Biochemist: This site poses an awkward problem: greasy side chains sit among many positive charges, so a binder has to bury nonpolar surface and answer arginines and lysines at once. The target is the head-tail adaptor protein, and the binder is a 64-residue minibinder with three helices.
Target sequence: MSLIGEMRNRIALQTLSSSTDAGGGKTTSYSTQTTVWAKVVNNSGSESVFGDQLRATNNFTFTIRYLSTLTTAYRISYDSKTFNITGIVDLDEGKRKFQVITATEGVAT
Starting binder sequence: GPPTPRENARRLRRYVRLAVRAYAEGEEDDEDLEYEILDLLGQMDEPTQRVAMAYVQRLAALAQ

Here is the predicted structure of the unmutated complex.
Amino acid sequence: MSLIGEMRNRIALQTLSSSTDAGGGKTTSYSTQTTVWAKVVNNSGSESVFGDQLRATNNFTFTIRYLSTLTTAYRISYDSKTFNITGIVDLDEGKRKFQVITATEGVAT
Amino acid sequence: GPPTPRENARRLRRYVRLAVRAYAEGEEDDEDLEYEILDLLGQMDEPTQRVAMAYVQRLAALAQ
């Protein structure tokens, strides 16, 4: 089984930025820091039976090549949806080859 | 800066050689090979990355 063959999706890793519009209003938005190839797994149907034991119905995991700059403050944009990162785990016990990102789907304002 | 067309071509050529080793020649247990393939991919511009990834995905499908 090849991980690269499963990395079929391109995702955007985003950081928060702020700007001022022409009307003087302050806006905060995410900007894409980089785009990477990812394996995407949708776990959104897995927790409906035990709502208080599971935190969300929209859980996703993203497996990417290791990025030392990645933190849970980043957001993911994929398939016209946005995701809040809840955790980052090294796939191979700290060998820094691949990371598994856990995330929940949300709506950015 | 962004890679030149010559740099993109060189990286794509090496990428193709490594992909053939991984998926056509059965080096499936070489995780360092897969990591190098992904590292090369990240050094290409986006249009070249899409060509390279389409190629390896087709190879992986044929190897099944």

Structural biologist: On the target, the nonpolar part includes Ile4, Trp37 and Phe98, and the positive part includes Arg10, Arg65, Lys95 and Lys97. Nothing here has been tested at the bench; the structures and the effects on binding are all a model's predictions.

Biochemist: The first mutant carries aspartate 32 to proline, tyrosine 35 to isoleucine and isoleucine 37 to histidine, all on the binder's helix 2. Would it outcompete the starting design?

Structural biologist: The model can't place the starting binder reliably, so the old contacts are unknown. Plausibly not; the two are predicted to be evenly matched, and the starting design stays the working design. The mutant's pose is equally uncertain, so contacts can't explain the tie.

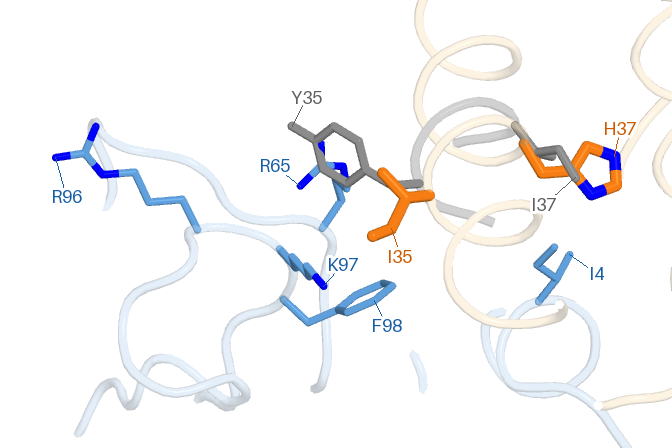
Close-up of tyrosine 35 to isoleucine and isoleucine 37 to histidine, old side chains gray, new ones orange and the target's Ile4, Arg65, Arg96, Lys97 and Phe98 blue. Dashes in these pictures mark polar contacts in a single prediction; a bond that most other predictions lack is treated as absent in the text.

Biochemist: Now glutamate 28 to leucine in a loop, glutamate 34 to leucine on helix 2, and glutamine 57 to asparagine on helix 3. How does that set change binding?

Structural biologist: The old residues still have no dependable contacts. The set is predicted to erode binding, so the working design is unchanged. The new pose is unsettled too, but two negative charges are gone, which may hurt against so positive a target.

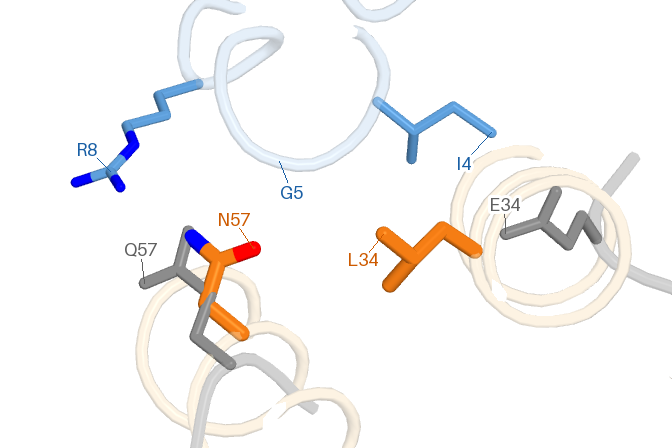
Close-up of glutamate 34 to leucine and glutamine 57 to asparagine, with the old binder laid onto the new pose and target residues Ile4, Gly5 and Arg8 drawn.

Biochemist: Next, tyrosine 35 to phenylalanine and leucine 41 to tyrosine on helix 2, with arginine 50 to lysine on helix 3. Does the binder become less sticky toward the target?

Structural biologist: What the three original residues touch is unresolved. Yes, less sticky, by prediction, and the mutant is dropped. No trustworthy contacts appear, so the cause stays open; the arginine substitution at least keeps its positive charge, while the other two remove or add a hydroxyl.

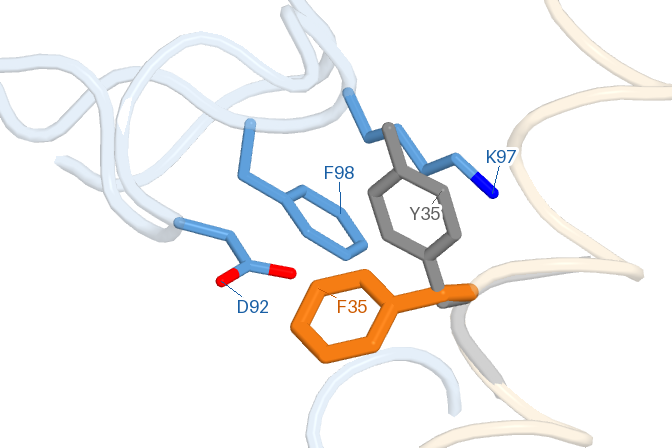
Close-up of tyrosine 35 to phenylalanine, with the old binder laid onto the new pose and target residues Asp92, Lys97 and Phe98 drawn.

Biochemist: Alanine 22 to methionine on helix 1 and arginine 50 to tyrosine on helix 3. Is the effect on affinity positive, negative or null?

Structural biologist: Neither old side chain has a contact we can rely on. The predicted effect is null, so this pair isn't carried forward. The mutant's pose is still unclear, and the contacts can't say why two larger substitutions change so little.

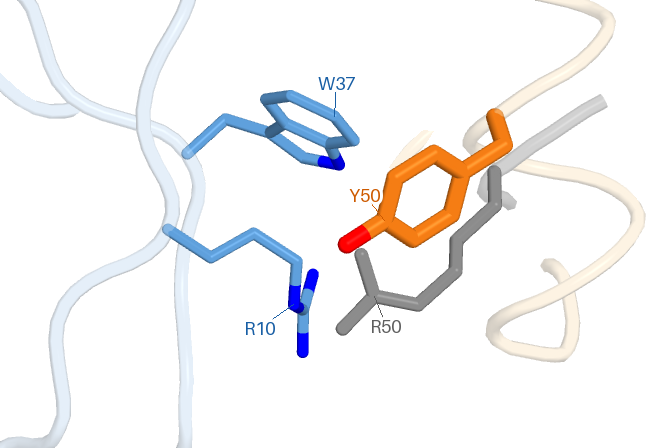
Close-up of arginine 50 to tyrosine, with target residues Arg10 and Trp37 drawn.

Biochemist: Isoleucine 37 to valine and leucine 38 to valine on helix 2, plus methionine 53 to lysine on helix 3. What happens to affinity?

Structural biologist: Contacts for the old trio are again undefined. Affinity is predicted to fall, and the working design stands. With no clear pose, I can only infer that smaller nonpolar side chains and an added positive charge suit this target poorly.

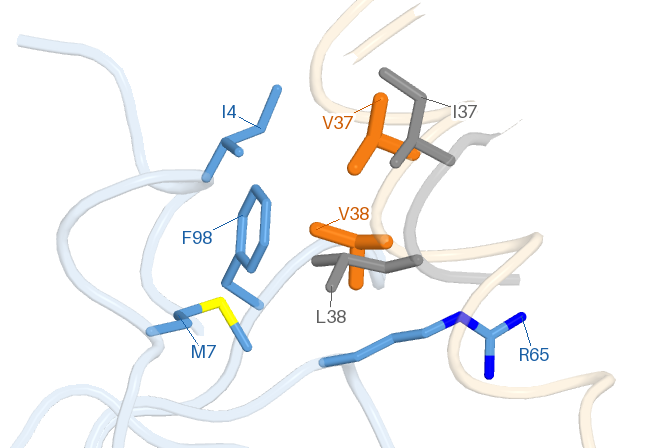
Close-up of leucine 38 to valine and isoleucine 37 to valine, with target residues Ile4, Met7, Arg65 and Phe98 drawn.

Biochemist: Glutamate 34 to arginine on helix 2, with valine 56 to phenylalanine and alanine 60 to isoleucine on helix 3. Would this mutant beat the working design?

Structural biologist: We have no firm view of what those residues touch beforehand. No, it would plausibly lose, according to the model, so it goes no further. The new contacts are just as vague, but turning an acid into a base may add repulsion near a positive surface.

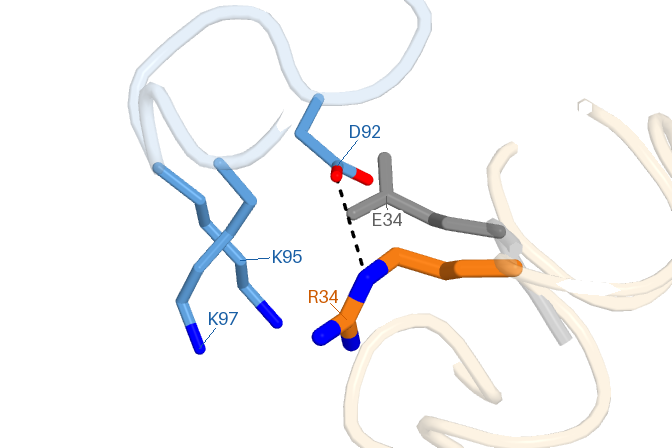
Close-up of glutamate 34 to arginine, with the old binder laid onto the new pose and target residues Asp92, Lys95 and Lys97 drawn.

Biochemist: The same glutamate 34 to histidine, together with leucine 41 to tryptophan, both on helix 2. How does binding change?

Structural biologist: The starting contacts remain undefined. Binding is predicted to weaken, and the pair is set aside. The pose doesn't resolve, though losing the acid at 34 is a possible cause; the much bulkier side chain at 41 is another.

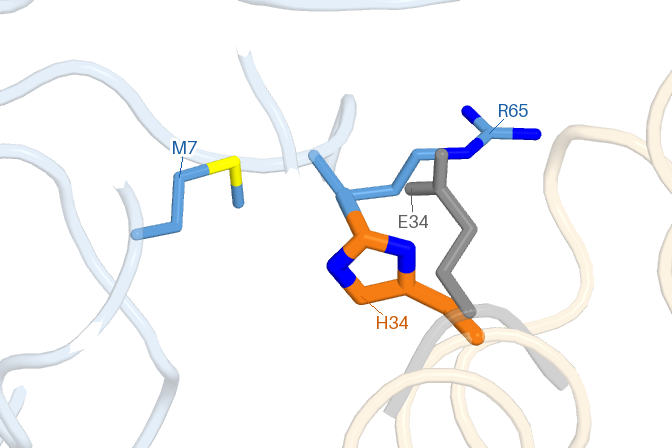
Close-up of glutamate 34 to histidine, with the old binder laid onto the new pose and target residues Met7 and Arg65 drawn.

Biochemist: Alanine 22 to methionine and arginine 50 to tyrosine return, now joined by isoleucine 37 to methionine on helix 2. Does the binder become less sticky?

Structural biologist: The old side chains still lack reliable contacts. No, it is predicted to become stickier, and this mutant becomes the working design. Now the pose is clear: Met22 lies against the target's Ser2 and Ile4, Met37 against its Ile4, and Tyr50 against its Arg10 and Trp37. The first two substitutions without the third made no predicted difference, so Met37 seems to tip the balance in their company, perhaps through nonpolar contact with Ile4.

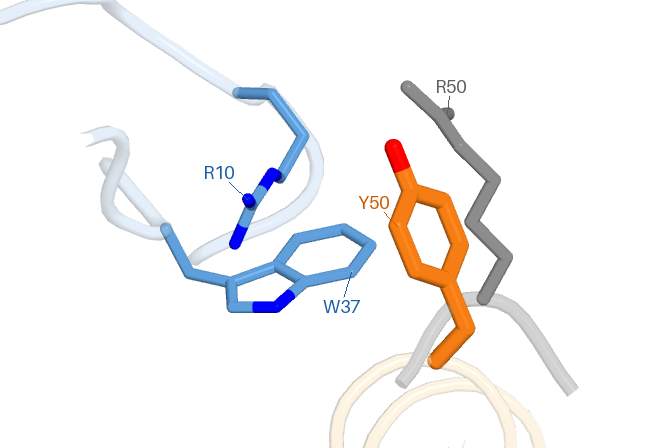
Close-up of arginine 50 to tyrosine, with target residues Arg10 and Trp37 drawn.

Biochemist: On that design, glutamate 34 to leucine and leucine 41 to phenylalanine on helix 2, and glutamate 46 to aspartate on helix 3. Positive, negative or null?

Structural biologist: Here the old contacts are visible. Glu34's side chain hydrogen-bonds to the backbone of the target's Leu3 and Ile4 and touches Ile4 and Phe98; Leu41 rests on Trp37; Glu46 forms a salt bridge with Arg10. The predicted effect is negative, so all three originals stay. The clear pose is lost, and leucine at 34 can't make those side-chain hydrogen bonds, which is one likely reason.

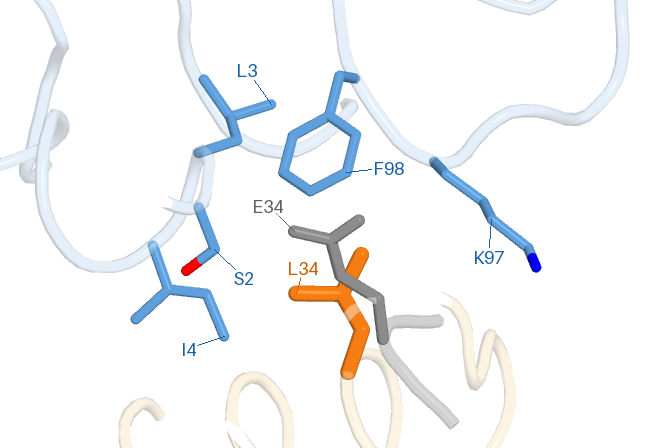
Close-up of glutamate 34 to leucine, with target residues Ser2, Leu3, Ile4, Lys97 and Phe98 drawn.

Biochemist: Methionine 22 to asparagine on helix 1 and glutamine 49 to tryptophan on helix 3. Met22 touches the target's Ser2 and Ile4, and Gln49 hydrogen-bonds to its Arg10. What happens to affinity?

Structural biologist: Affinity is predicted to fall, and the working design is kept. Neither new residue has a dependable contact. The pair trades a nonpolar side chain for a polar one beside Ile4, and a hydrogen-bonding amide for a large aromatic near Arg10; either could be at fault.

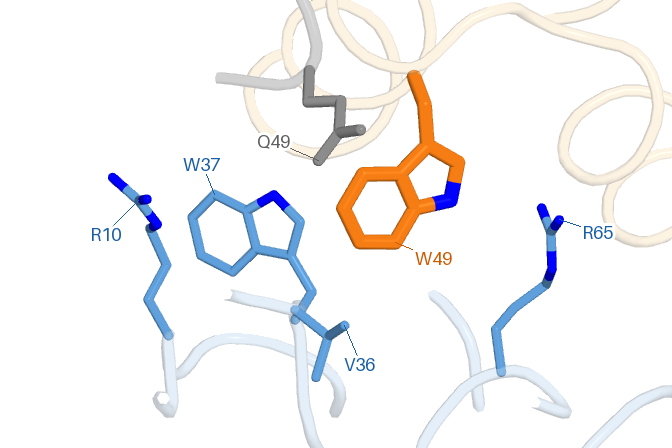
Close-up of glutamine 49 to tryptophan, with target residues Arg10, Val36, Trp37 and Arg65 drawn.

Biochemist: Methionine 22 to leucine, glutamate 46 to arginine and glutamine 49 to leucine. The old residues are the ones we've just met: Met22 on Ser2 and Ile4, Glu46 paired with Arg10, Gln49 bonded to Arg10. Would this mutant come out ahead?

Structural biologist: No, it would plausibly lose, and by a wide predicted margin. It is rejected, with no clear pose left. The likeliest reason is charge: an arginine at 46 would face the target's Arg10, where an acid had been pairing with it.

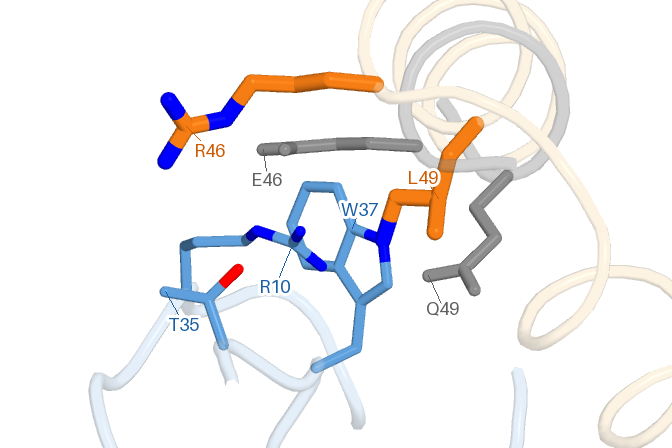
Close-up of glutamate 46 to arginine and glutamine 49 to leucine, with target residues Arg10, Thr35 and Trp37 drawn.

Biochemist: Tyrosine 23 to phenylalanine on helix 1 and glutamate 46 to alanine on helix 3. How do they change binding?

Structural biologist: Tyr23 hydrogen-bonds to the target's Ser2 and to the backbone of its Gly5, while Glu46 holds Arg10. Together the substitutions are predicted to erode binding, so both old residues remain. The new contacts are undefined. Phenylalanine lacks the hydroxyl and alanine lacks the charge, so both sets of polar contacts are probably lost.

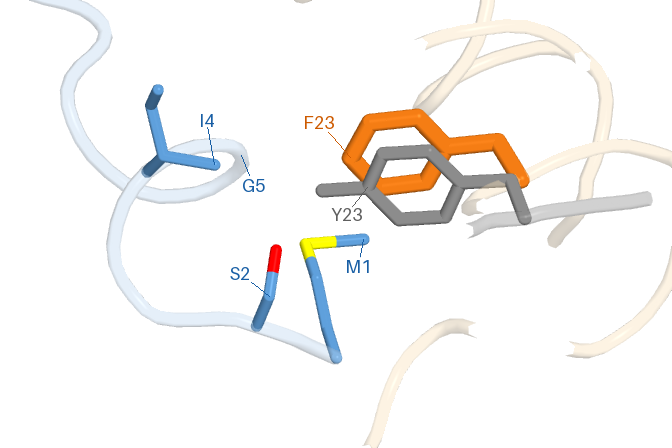
Close-up of tyrosine 23 to phenylalanine, with target residues Met1, Ser2, Ile4 and Gly5 drawn.

Biochemist: Three on helix 2: glutamate 31 to lysine, glutamate 34 to lysine and methionine 37 to leucine. Is the binder less sticky for it?

Structural biologist: Beforehand, Glu31 forms a salt bridge with the target's Lys95, Glu34 bonds to the Leu3 and Ile4 backbone, and Met37 touches Ile4. Yes, far less sticky, the model predicts, and the working design holds. No reliable pose survives. Two new lysines near a lysine-rich patch probably repel it.

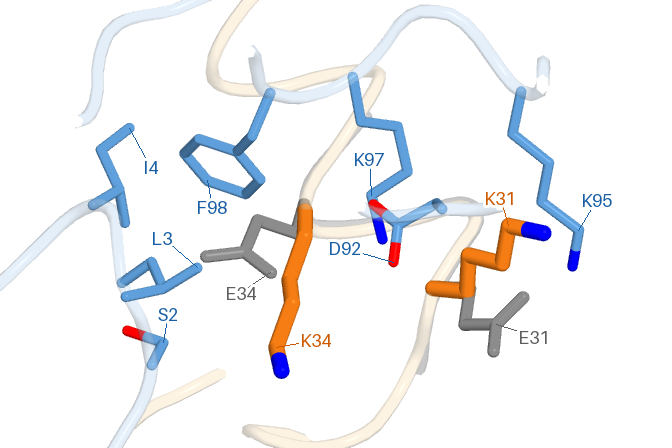
Close-up of glutamate 34 to lysine and glutamate 31 to lysine, with the mutant laid onto the earlier design's pose and target residues Ser2, Leu3, Ile4, Asp92, Lys95, Lys97 and Phe98 drawn.

Biochemist: Tyrosine 35 to threonine and leucine 38 to phenylalanine on helix 2, with alanine 60 to lysine on helix 3. What is the sign of the effect?

Structural biologist: Tyr35 lies on the target's Lys97, Leu38 touches Ile4, Arg65 and Phe98, and Ala60 only grazes Met1. The predicted effect is positive and large, and this becomes the working design. Thr35 makes just slight contact with Arg65 and Lys97. Phe38 keeps its neighbors and adds Met7. Lys60's side chain hydrogen-bonds to the Gly5 backbone, as does Gln57's, and Glu31 now pairs with Lys97. Glu34 loses Phe98. The added polar contacts may explain the gain, but the three substitutions can't be separated.

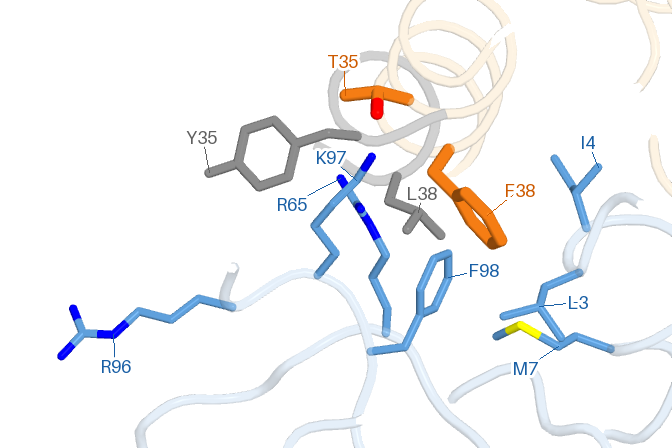
Close-up of leucine 38 to phenylalanine and tyrosine 35 to threonine, with target residues Leu3, Ile4, Met7, Arg65, Arg96, Lys97 and Phe98 drawn.

Biochemist: Phenylalanine 38 to tyrosine and lysine 60 to isoleucine. Phe38 touches the target's Ile4, Met7, Arg65 and Phe98, and Lys60 holds the Gly5 backbone. Where does affinity go?

Structural biologist: Down, by prediction, so neither is adopted. Tyr38 keeps all four neighbors, while Ile60 still touches Gly5 but has lost the hydrogen bond. Elsewhere, Glu31 drops its salt bridge with Lys97 and sits near Asp92, a like charge; Met22 leaves Ser2, and Glu34 gains Leu3. The lost polar contacts are the likelier reason, though a hydroxyl in a largely nonpolar spot may also cost something.

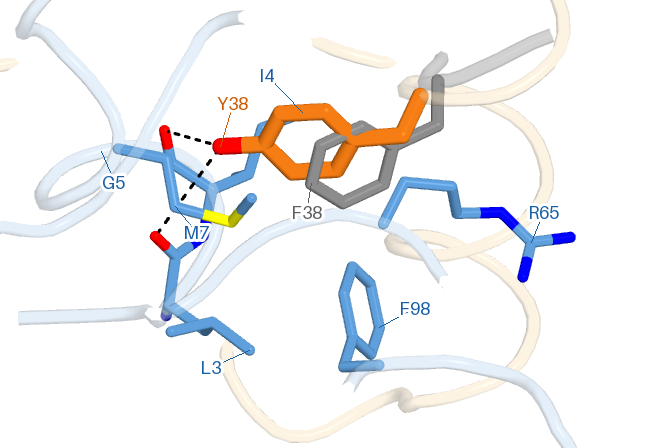
Close-up of phenylalanine 38 to tyrosine, with target residues Leu3, Ile4, Gly5, Met7, Arg65 and Phe98 drawn.

Biochemist: Glutamate 34 to aspartate on helix 2 and tyrosine 50 to aspartate on helix 3. Could this mutant win?

Structural biologist: Glu34 touches the target's Ser2 and Ile4 and bonds to the Leu3 and Ile4 backbone; Tyr50 lies on Trp37. No, it would plausibly lose heavily, in the model's view, and it is discarded. Its pose is unresolved. Aspartate is an acid too, but shorter, so it may not reach at 34, and at 50 it gives up an aromatic surface beside Trp37.

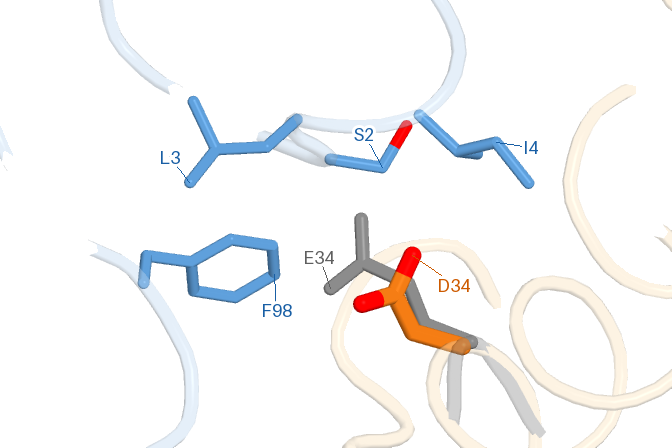
Close-up of glutamate 34 to aspartate, with the mutant laid onto the earlier design's pose and target residues Ser2, Leu3, Ile4 and Phe98 drawn.

Biochemist: Aspartate 39 to glutamate on helix 2 and methionine 53 to arginine on helix 3. What changes?

Structural biologist: Asp39 forms a salt bridge with the target's Arg65, and Met53 rests on Trp37. Binding is predicted to erode badly, so the working design stays put. The mutant has no settled contacts. Arginine at 53 puts a charge where a nonpolar side chain met Trp37, a plausible cause, but the longer acid at 39 can't be cleared.

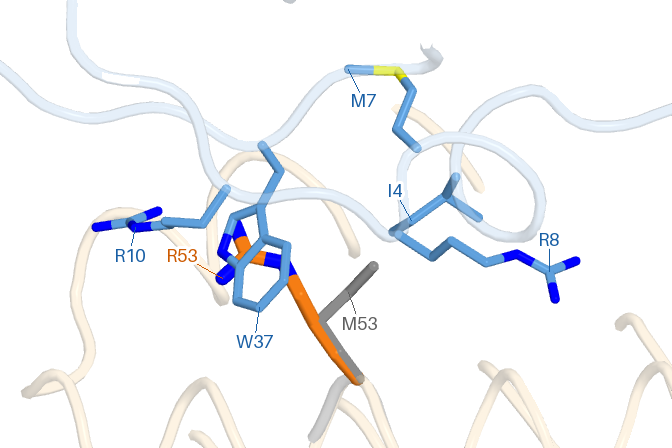
Close-up of methionine 53 to arginine, with the mutant laid onto the earlier design's pose and target residues Ile4, Met7, Arg8, Arg10 and Trp37 drawn.

Biochemist: Phenylalanine 38 to glutamine and valine 56 to glutamine. Phe38 has its four neighbors, Ile4, Met7, Arg65 and Phe98, while Val56 just brushes the target's Gly5. Less sticky, or not?

Structural biologist: Much less sticky, as predicted, and not carried forward. The clear pose disappears. A polar amide at 38 likely pays a price among Ile4, Met7 and Phe98.

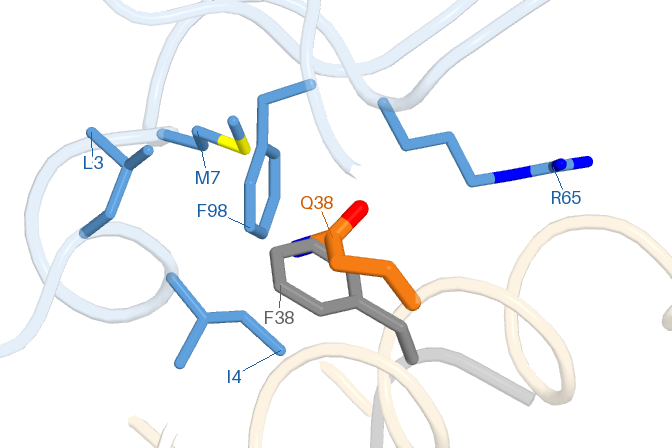
Close-up of phenylalanine 38 to glutamine, with target residues Leu3, Ile4, Met7, Arg65 and Phe98 drawn.

Biochemist: Phenylalanine 38 back to leucine, with leucine 59 to phenylalanine on helix 3. Positive, negative or null?

Structural biologist: Phe38 has the same four neighbors, and Leu59 has no lasting contact with the target. The effect is positive and large, again a prediction, and this mutant becomes the working design. Leu38 keeps those neighbors and adds Lys97. Phe59 still doesn't touch the target. Glu31 now pairs with Lys95 instead of Lys97, while its backbone hydrogen-bonds to Lys97, and Glu34 also reaches Lys97. The new lysine contacts may help, but they don't show which substitution matters.

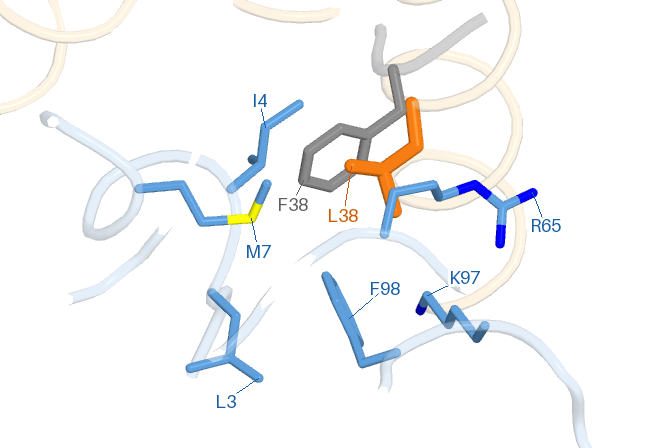
Close-up of phenylalanine 38 to leucine, with target residues Leu3, Ile4, Met7, Arg65, Lys97 and Phe98 drawn.

Biochemist: So which design finishes on top?

Structural biologist: That one. It is predicted to bind far better than the starting design, with a clear pose.
Final binder sequence: GPPTPRENARRLRRYVRLAVRMYAEGEEDDEDLETEMLDLLGQMDEPTQYVAMAYVQRFKALAQ

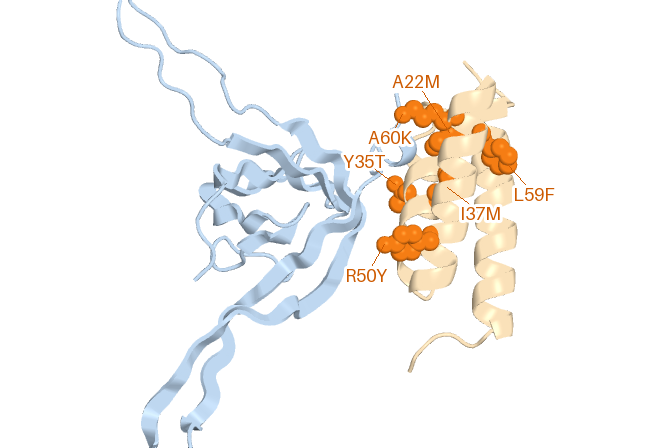
The whole final complex, with the target pale blue, the binder pale orange and the side chains that differ from the start shown as orange spheres.

Biochemist: What, then, does this target want from a binder?

Structural biologist: The predictions favor acids facing its positive charges: Glu31 toward Lys95, Asp39 toward Arg65, Glu46 toward Arg10. Glu34 does double duty, pairing with Lys97 and bonding to the Leu3 and Ile4 backbone. Leucine, arginine, histidine, lysine and even aspartate at 34 all appear in losing mutants, though always with other substitutions.

Biochemist: And the greasy positions?

Structural biologist: Methionine is favored at 22 and 37, near Ile4, and at 53, on Trp37. Keep leucine at 41, where tyrosine, tryptophan and phenylalanine all sit in losing sets. Position 38 wants a good-sized nonpolar side chain: leucine and phenylalanine both occur in leading designs, while valine, tyrosine and glutamine occur in losers. Tyrosine suits 50, against Arg10 and Trp37.

Biochemist: Which polar contacts are worth keeping?

Structural biologist: Tyr23 to Ser2, Gln49 to Arg10 and Trp37, and Gln57 and Lys60 to the Gly5 backbone. Lys60 shows that a positive charge can be welcome in the right place. Avoid bases at 31, 34, 46 and 53, and polar side chains at 38. Position 35 looks more forgiving, and the benefit of Phe59 remains unproven. Since most substitutions came in groups, treat these as leanings to test one at a time.